Scientist: The target is a RadC-like JAB domain-containing protein from Daejeonella, possibly a single domain of it, and the binder is a 65-residue helical miniprotein.

Target: MKKVSDIKIIYTPKIKHSKLPEIFSAHEAHLLFRKSWDIGKLYLVEQFKAMYLNSNGKVLGIYEISSGGLTYTQVDTRLIFLGAIKCCATSIILAHNHPSGNREPSDSDLRITRRLKEAGRLLEINIWDHLIITPEGYTSMRVSKIIR

Starting binder: GYLVKVIGKLKKLFVFYGEESTEEEMKEFVQAILEAFKDDEDYEKIKEAIKKLYEEYLERKRRLQ

Modelled complex:
Amino acid sequence: MKKVSDIKIIYTPKIKHSKLPEIFSAHEAHLLFRKSWDIGKLYLVEQFKAMYLNSNGKVLGIYEISSGGLTYTQVDTRLIFLGAIKCCATSIILAHNHPSGNREPSDSDLRITRRLKEAGRLLEINIWDHLIITPEGYTSMRVSKIIR
Amino acid sequence: GYLVKVIGKLKKLFVFYGEESTEEEMKEFVQAILEAFKDDEDYEKIKEAIKKLYEEYLERKRRLQ
């Protein structure tokens, strides 16, 4: 039986849409994710987050997706898309952290990304990128040509 | 508008995941959807649409068994 994961909203702009943050690059997305990340958890546990964007690149929100425990390997992909539908997003940028500092995506990171892109095609919600955030920096799967 | 797009996408999501999910998993998913939209001004319409989709899922599952 698949476990229903908790969704925790950690960044929701409380301002007019005209004043929402805009991002156009993996670096800008990384900076916003890092600003929203609990610094204590960034160094200690793996977490998975989704950034939701409209068609103009404005950030509608950042949701923390959790399956419990110390890893995100049990991410419930249904909740990722439910959040996107709730906020009327057309694009999603994914992120998770590697406290160890390892910037390489795991096989499970690649697999979940591909599954999300598959569902996104059916829902017309684009999975734009997946960032691996470490204490010292980040890897963008799209910029590194790991995903298209 | 908004409501039509939301219900349309929820329907696609529900169908996409329903083919590989148990009744228990889909019931939990229905509850997650209702919780996510509980403060939406169109909540009652969304709730009615999702309950109808769940009933249709149950009917299809019974036919396959």

Where does it sit?

Colleague: Its first two helices lie against a largely helical site, where the target's F81, L82, I85, A119, L122 and L123 form a hydrophobic patch bordered by T77, R78 and K86. All structures and binding effects here come from computation, not experiment.

Scientist: Round 1 makes the binder edits E28D and F29Q. What happens?

Colleague: Predicted binding is far weaker, and no reliable pose emerges. On helix 2, E28 originally lies against the target's V4, and F29 against R78 and L82. Glutamine may be a poor substitute for that nonpolar ring, though the edits can't be separated.

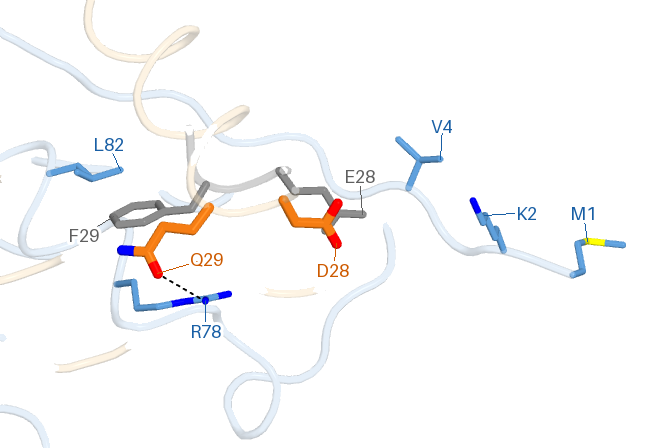
E28D and F29Q near target V4, R78 and L82, with old side chains gray, new ones orange and target residues blue. Here and below, any dashes link polar atoms that lie close in one sampled model; some don't hold up in repeat predictions, and the text doesn't count them.

Scientist: Round 2 tries F16K and E25Y.

Colleague: The pair is predicted to be tolerated, with no gain to keep. On helix 1, lysine covers the target's A119 and L122 as phenylalanine does, presumably using its long carbon chain. Y25 trades target K2 for M1, V4 and D76, hydrogen-bonding to D76 and R78, but the binder's E20 loses its salt bridge to R115.

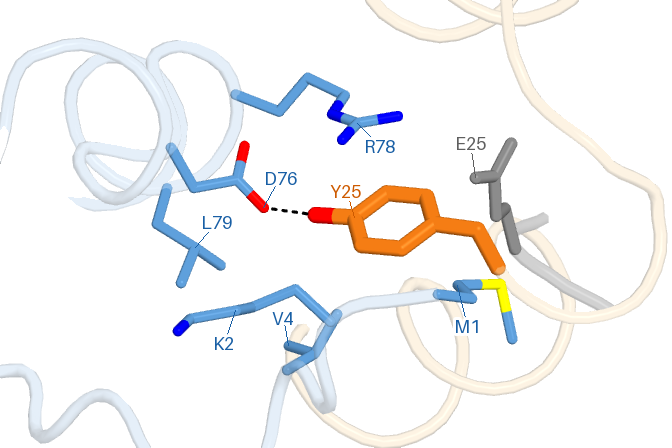
E25Y among target M1, V4, D76 and R78.

Scientist: And I33T with E44Q in round 3?

Colleague: Predicted binding hardly changes, so neither is kept. Threonine, branched like isoleucine, still rests on the target's L82. Position 44, on helix 3, has no lasting target contact either way.

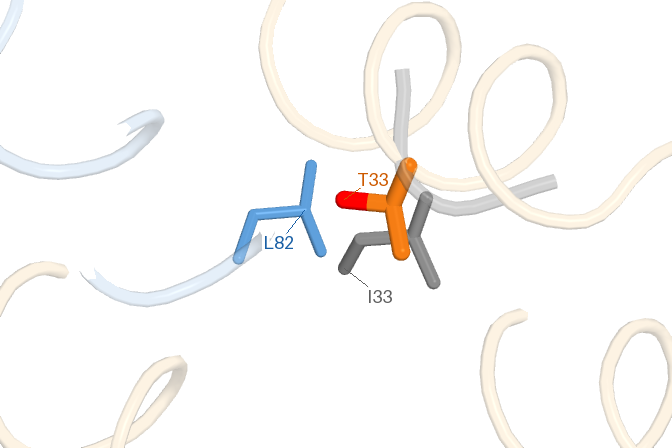
I33T beside target L82.

Scientist: What about round 4, K9L and A36D?

Colleague: That variant is much less likely to bind, by the model, and can't be placed confidently. Before the edits, K9 touches the target's I85 and hydrogen-bonds to L123's backbone, while A36's backbone bonds to K86. Aspartate may fit badly so near the hydrophobic patch, but either edit could be responsible.

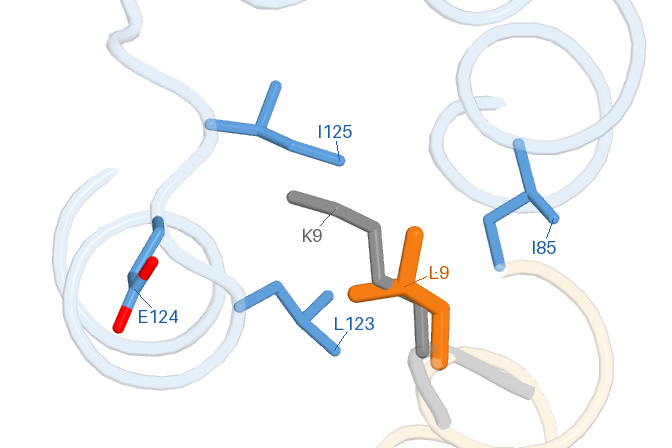
K9L near target I85 and L123.

Scientist: Round 5 brings E25A and Q31E.

Colleague: Predicted binding is stronger, making this the best design so far. A25 gives up glutamate's contact with target K2 but keeps the hydrogen bond to R78, which needs only the binder's backbone. Position 31 stays clear of the target, so the contacts don't explain the gain.

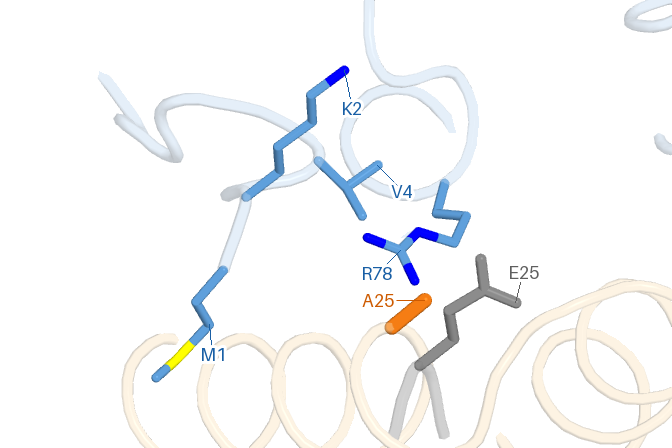
E25A near target K2 and R78.

Scientist: Building on that, round 6 tests A25E and F29D.

Colleague: Together they are predicted to be severely damaging, leaving no trustworthy pose. E25 merely restores the starting residue, so suspicion falls on F29D. The ring lies along the target's R78, and an opposite charge apparently can't replace that broad surface.

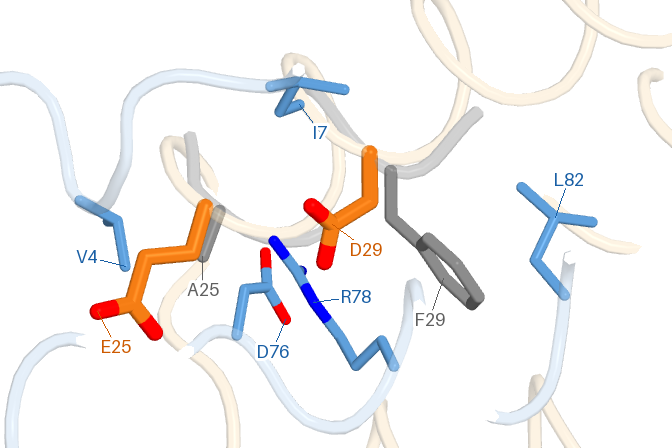
F29D and A25E near target R78 and L82, with the variant overlaid on the earlier pose.

Scientist: How do L13Y and A25E fare in round 7?

Colleague: Predicted binding weakens. On helix 1, L13 nestles against the target's F81 and L123. Tyrosine keeps both, reaches I85 and R78, and hydrogen-bonds to R78's backbone. However, the binder's Y17 slips off T77, and E25 only grazes R78. The larger ring may crowd its neighbours, although undoing E25A could also explain the decline.

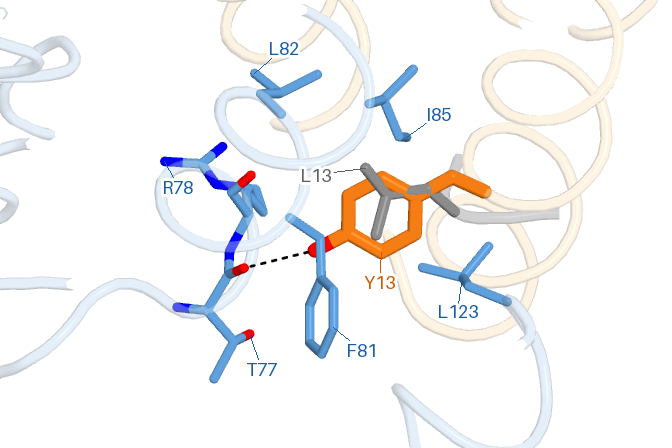
L13Y among target R78, F81, I85 and L123.

Scientist: Round 8 pairs F16V with F29W.

Colleague: By the model, this is less likely to bind. Valine keeps the target's L122 and gains L123, but loses E118 and A119. Tryptophan stays on R78 and adds M1 and L82. Elsewhere, the binder's L13 leaves F81 and A25 loses its bond to R78, suggesting that the helices shift.

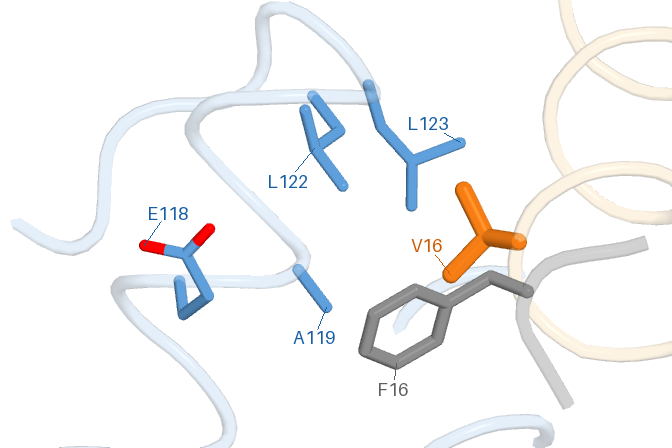
F16V near target A119, L122 and L123.

Scientist: What do A25E and F29R do in round 9?

Colleague: They make predicted binding much weaker, with no dependable placement. Arginine replaces the ring that lies on the target's R78, plausibly setting like charges together. Either charge at position 29 has now accompanied a steep decline.

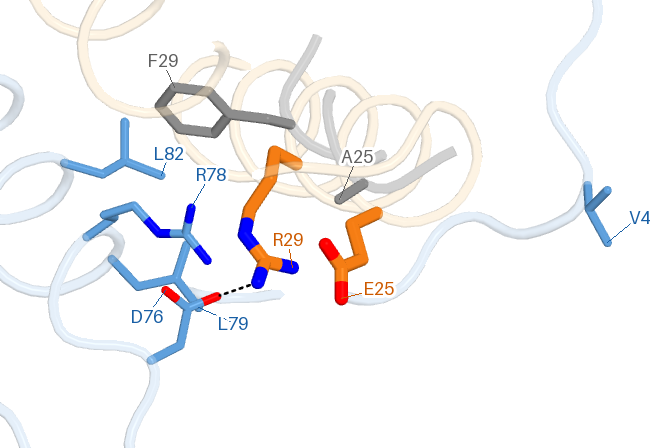
F29R and A25E near target D76, R78 and L82.

Scientist: Round 10 combines Y17F and F29E.

Colleague: The combination is predicted to be very damaging, and the pose becomes uncertain. Y17, on helix 1, leans on the target's T77 and R78 and hydrogen-bonds to T77. Phenylalanine lacks its hydroxyl, but the cost is unclear because position 29 also loses its ring.

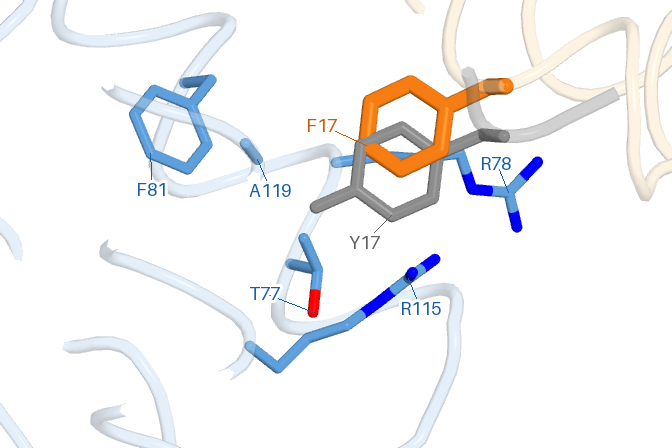
Y17F near target T77 and R78.

Scientist: And F29E with L10V, in round 11?

Colleague: Binding is far less likely, by the model, again without a credible pose. Valine shortens a helix 1 side chain that touches the target's I85. Still, F29E is shared with the previous round, making it the likelier cause.

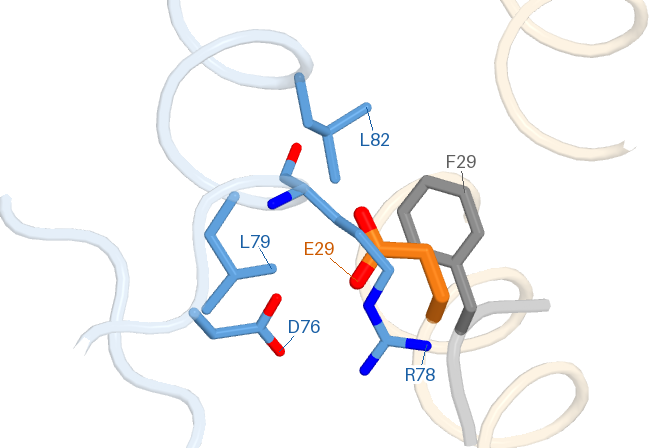
F29E near target R78 and L82, with the variant overlaid on the earlier pose.

Scientist: Round 12 tries I33E and F37Y.

Colleague: Predicted binding falls sharply, and no arrangement is convincing. On helix 2, I33 covers the target's L82 and F37 lies against K86. Burying a charge against leucine is probably costly, though tyrosine's added hydroxyl can't be cleared of blame.

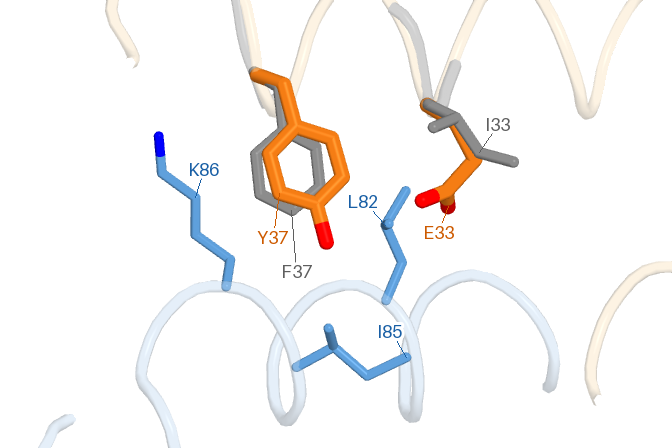
I33E and F37Y near target L82 and K86, with the variant overlaid on the earlier pose.

Scientist: What comes of G1S and F16Y in round 13?

Colleague: They are predicted to be advantageous, and both enter the best design so far. Tyrosine keeps a ring on the target's A119 and L122, though no longer on E118. Its hydroxyl may suit the patch's polar rim, but no new hydrogen bond appears. Position 1 has no stable target contact, so the source of the gain is unclear.

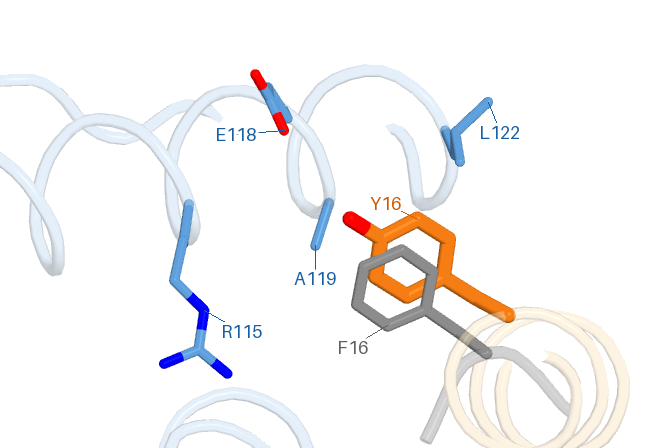
F16Y near target E118, A119 and L122.

Scientist: Round 14 makes E28H and A36G.

Colleague: Predicted binding is much weaker. Histidine settles on the target's V4, which glutamate only brushes. G36 retains the backbone bond to K86 but loses alanine's contact with L82. Glycine might also loosen helix 2, though neither edit is tested alone.

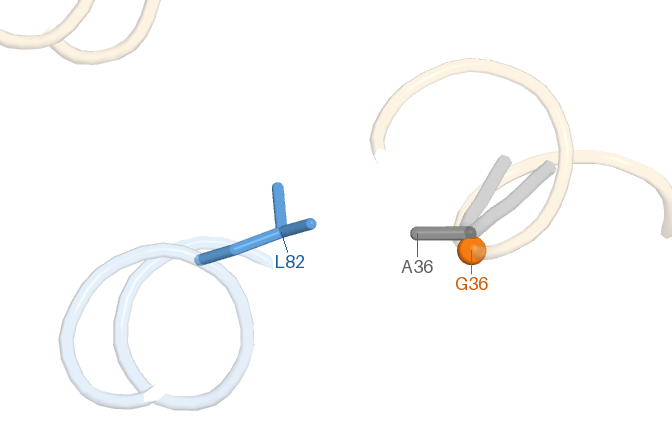
A36G beside target L82.

Scientist: How about K9G and K27Q in round 15?

Colleague: This variant is more likely to bind, by the model, and becomes the best design so far. G9 loses lysine's bond to the target's L123 backbone and scarcely meets I85, while position 27 remains off the interface. Yet the binder's Y2 gains a hydrogen bond to K86's backbone, K5 reaches C88, and K12 forms a salt bridge with E124. Removing the lysine may let helix 1 settle differently. A36 also leaves L82, so losing that contact alone seems unlikely to explain round 14.

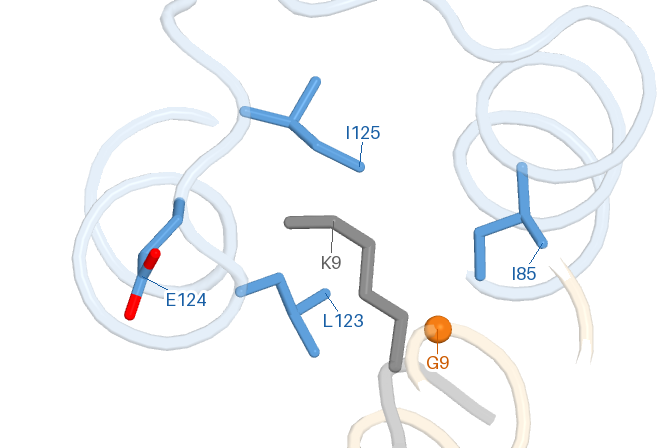
K9G near target I85, L123 and E124.

Scientist: Round 16 tests Y16L and E28V.

Colleague: These are predicted to be highly damaging. Leucine keeps the target's A119 but exchanges L122 for L123, and position 28 moves from M1 to V4. As with valine at position 16, the binder's L13 loses F81 and A25 loses its R78 bond. Shorter, branched side chains there may seat the binder less well.

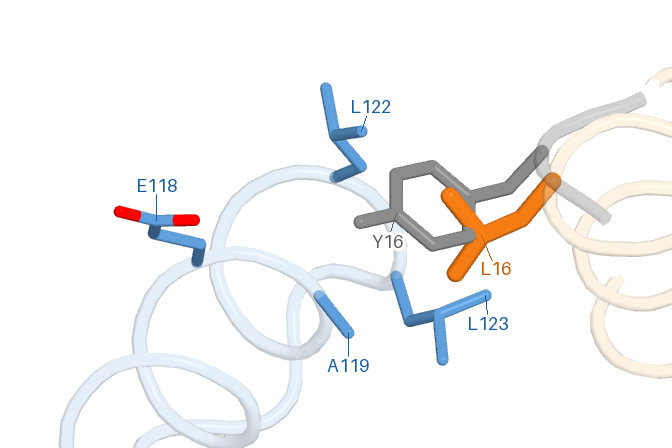
Y16L near target A119, L122 and L123.

Scientist: And round 17, V6I with F29D?

Colleague: Predicted binding is far weaker, with no reliable pose. V6, on helix 1, only skims the target's I85, and isoleucine is a modest enlargement. Replacing the ring against R78 with aspartate is the more plausible cause, echoing round 6.

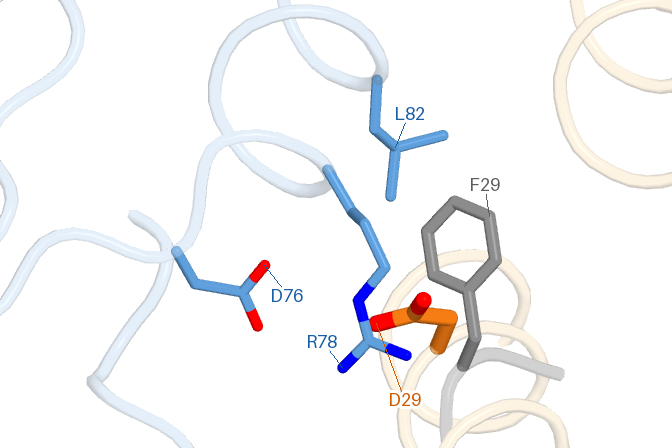
F29D near target R78 and L82, with the variant overlaid on the earlier pose.

Scientist: Round 18 pairs L10I with I33V.

Colleague: They are predicted to be tolerated, but aren't kept. V33 still covers the target's L82, while I10 touches L82 and I85 only lightly. The binder's V6 closes onto I85, perhaps compensating, and K5 leaves C88.

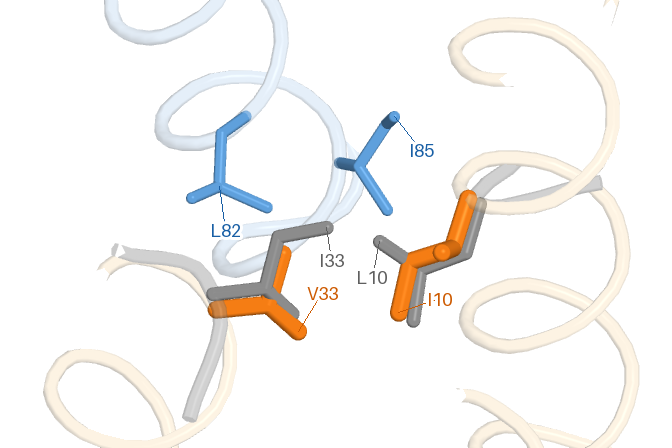
L10I and I33V near target L82 and I85.

Scientist: Which design is best overall?

Colleague: The one from round 15, carrying G1S, K9G, F16Y, E25A, K27Q and Q31E. Its predicted binding is far stronger than the starting design's, and its interface is modelled with confidence.

Final binder: SYLVKVIGGLKKLFVYYGEESTEEAMQEFVEAILEAFKDDEDYEKIKEAIKKLYEEYLERKRRLQ

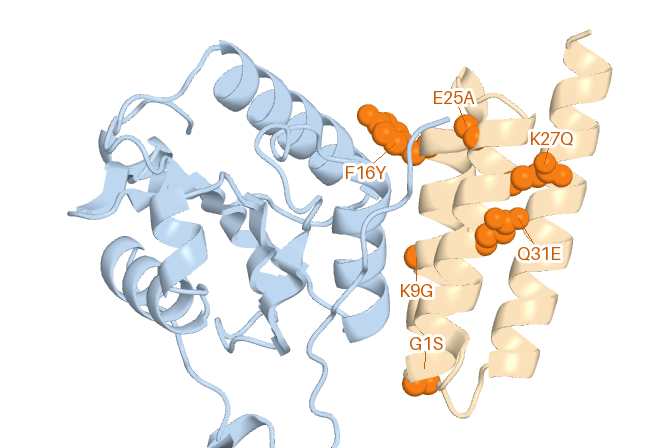
The final complex, with the target pale blue, the binder pale orange and side chains that differ from the start as orange spheres.

Scientist: So what does this target want from a binder?

Colleague: The predictions favor a nonpolar centre: leucine at binder position 13 against the target's F81, L82, I85 and L123, an aliphatic residue at 10 against I85, and an uncharged, branched one at 33 against L82. Around it sit aromatic rings: F29 on R78, Y17 on T77 and R78, F37 on K86, and Y16 on A119 and L122, where a long lysine also seems acceptable.

At the edges, the favored design has small residues at 9 and 25, alanine at 36, backbone hydrogen bonds from 25 and 36 to R78 and K86, and K12 paired with E124. Since edits come in pairs, these individual preferences remain inferences. The predictions argue most consistently against charged or small polar residues at 29, and more tentatively against a charge at 33, valine or leucine at 16, and aspartate or glycine at 36.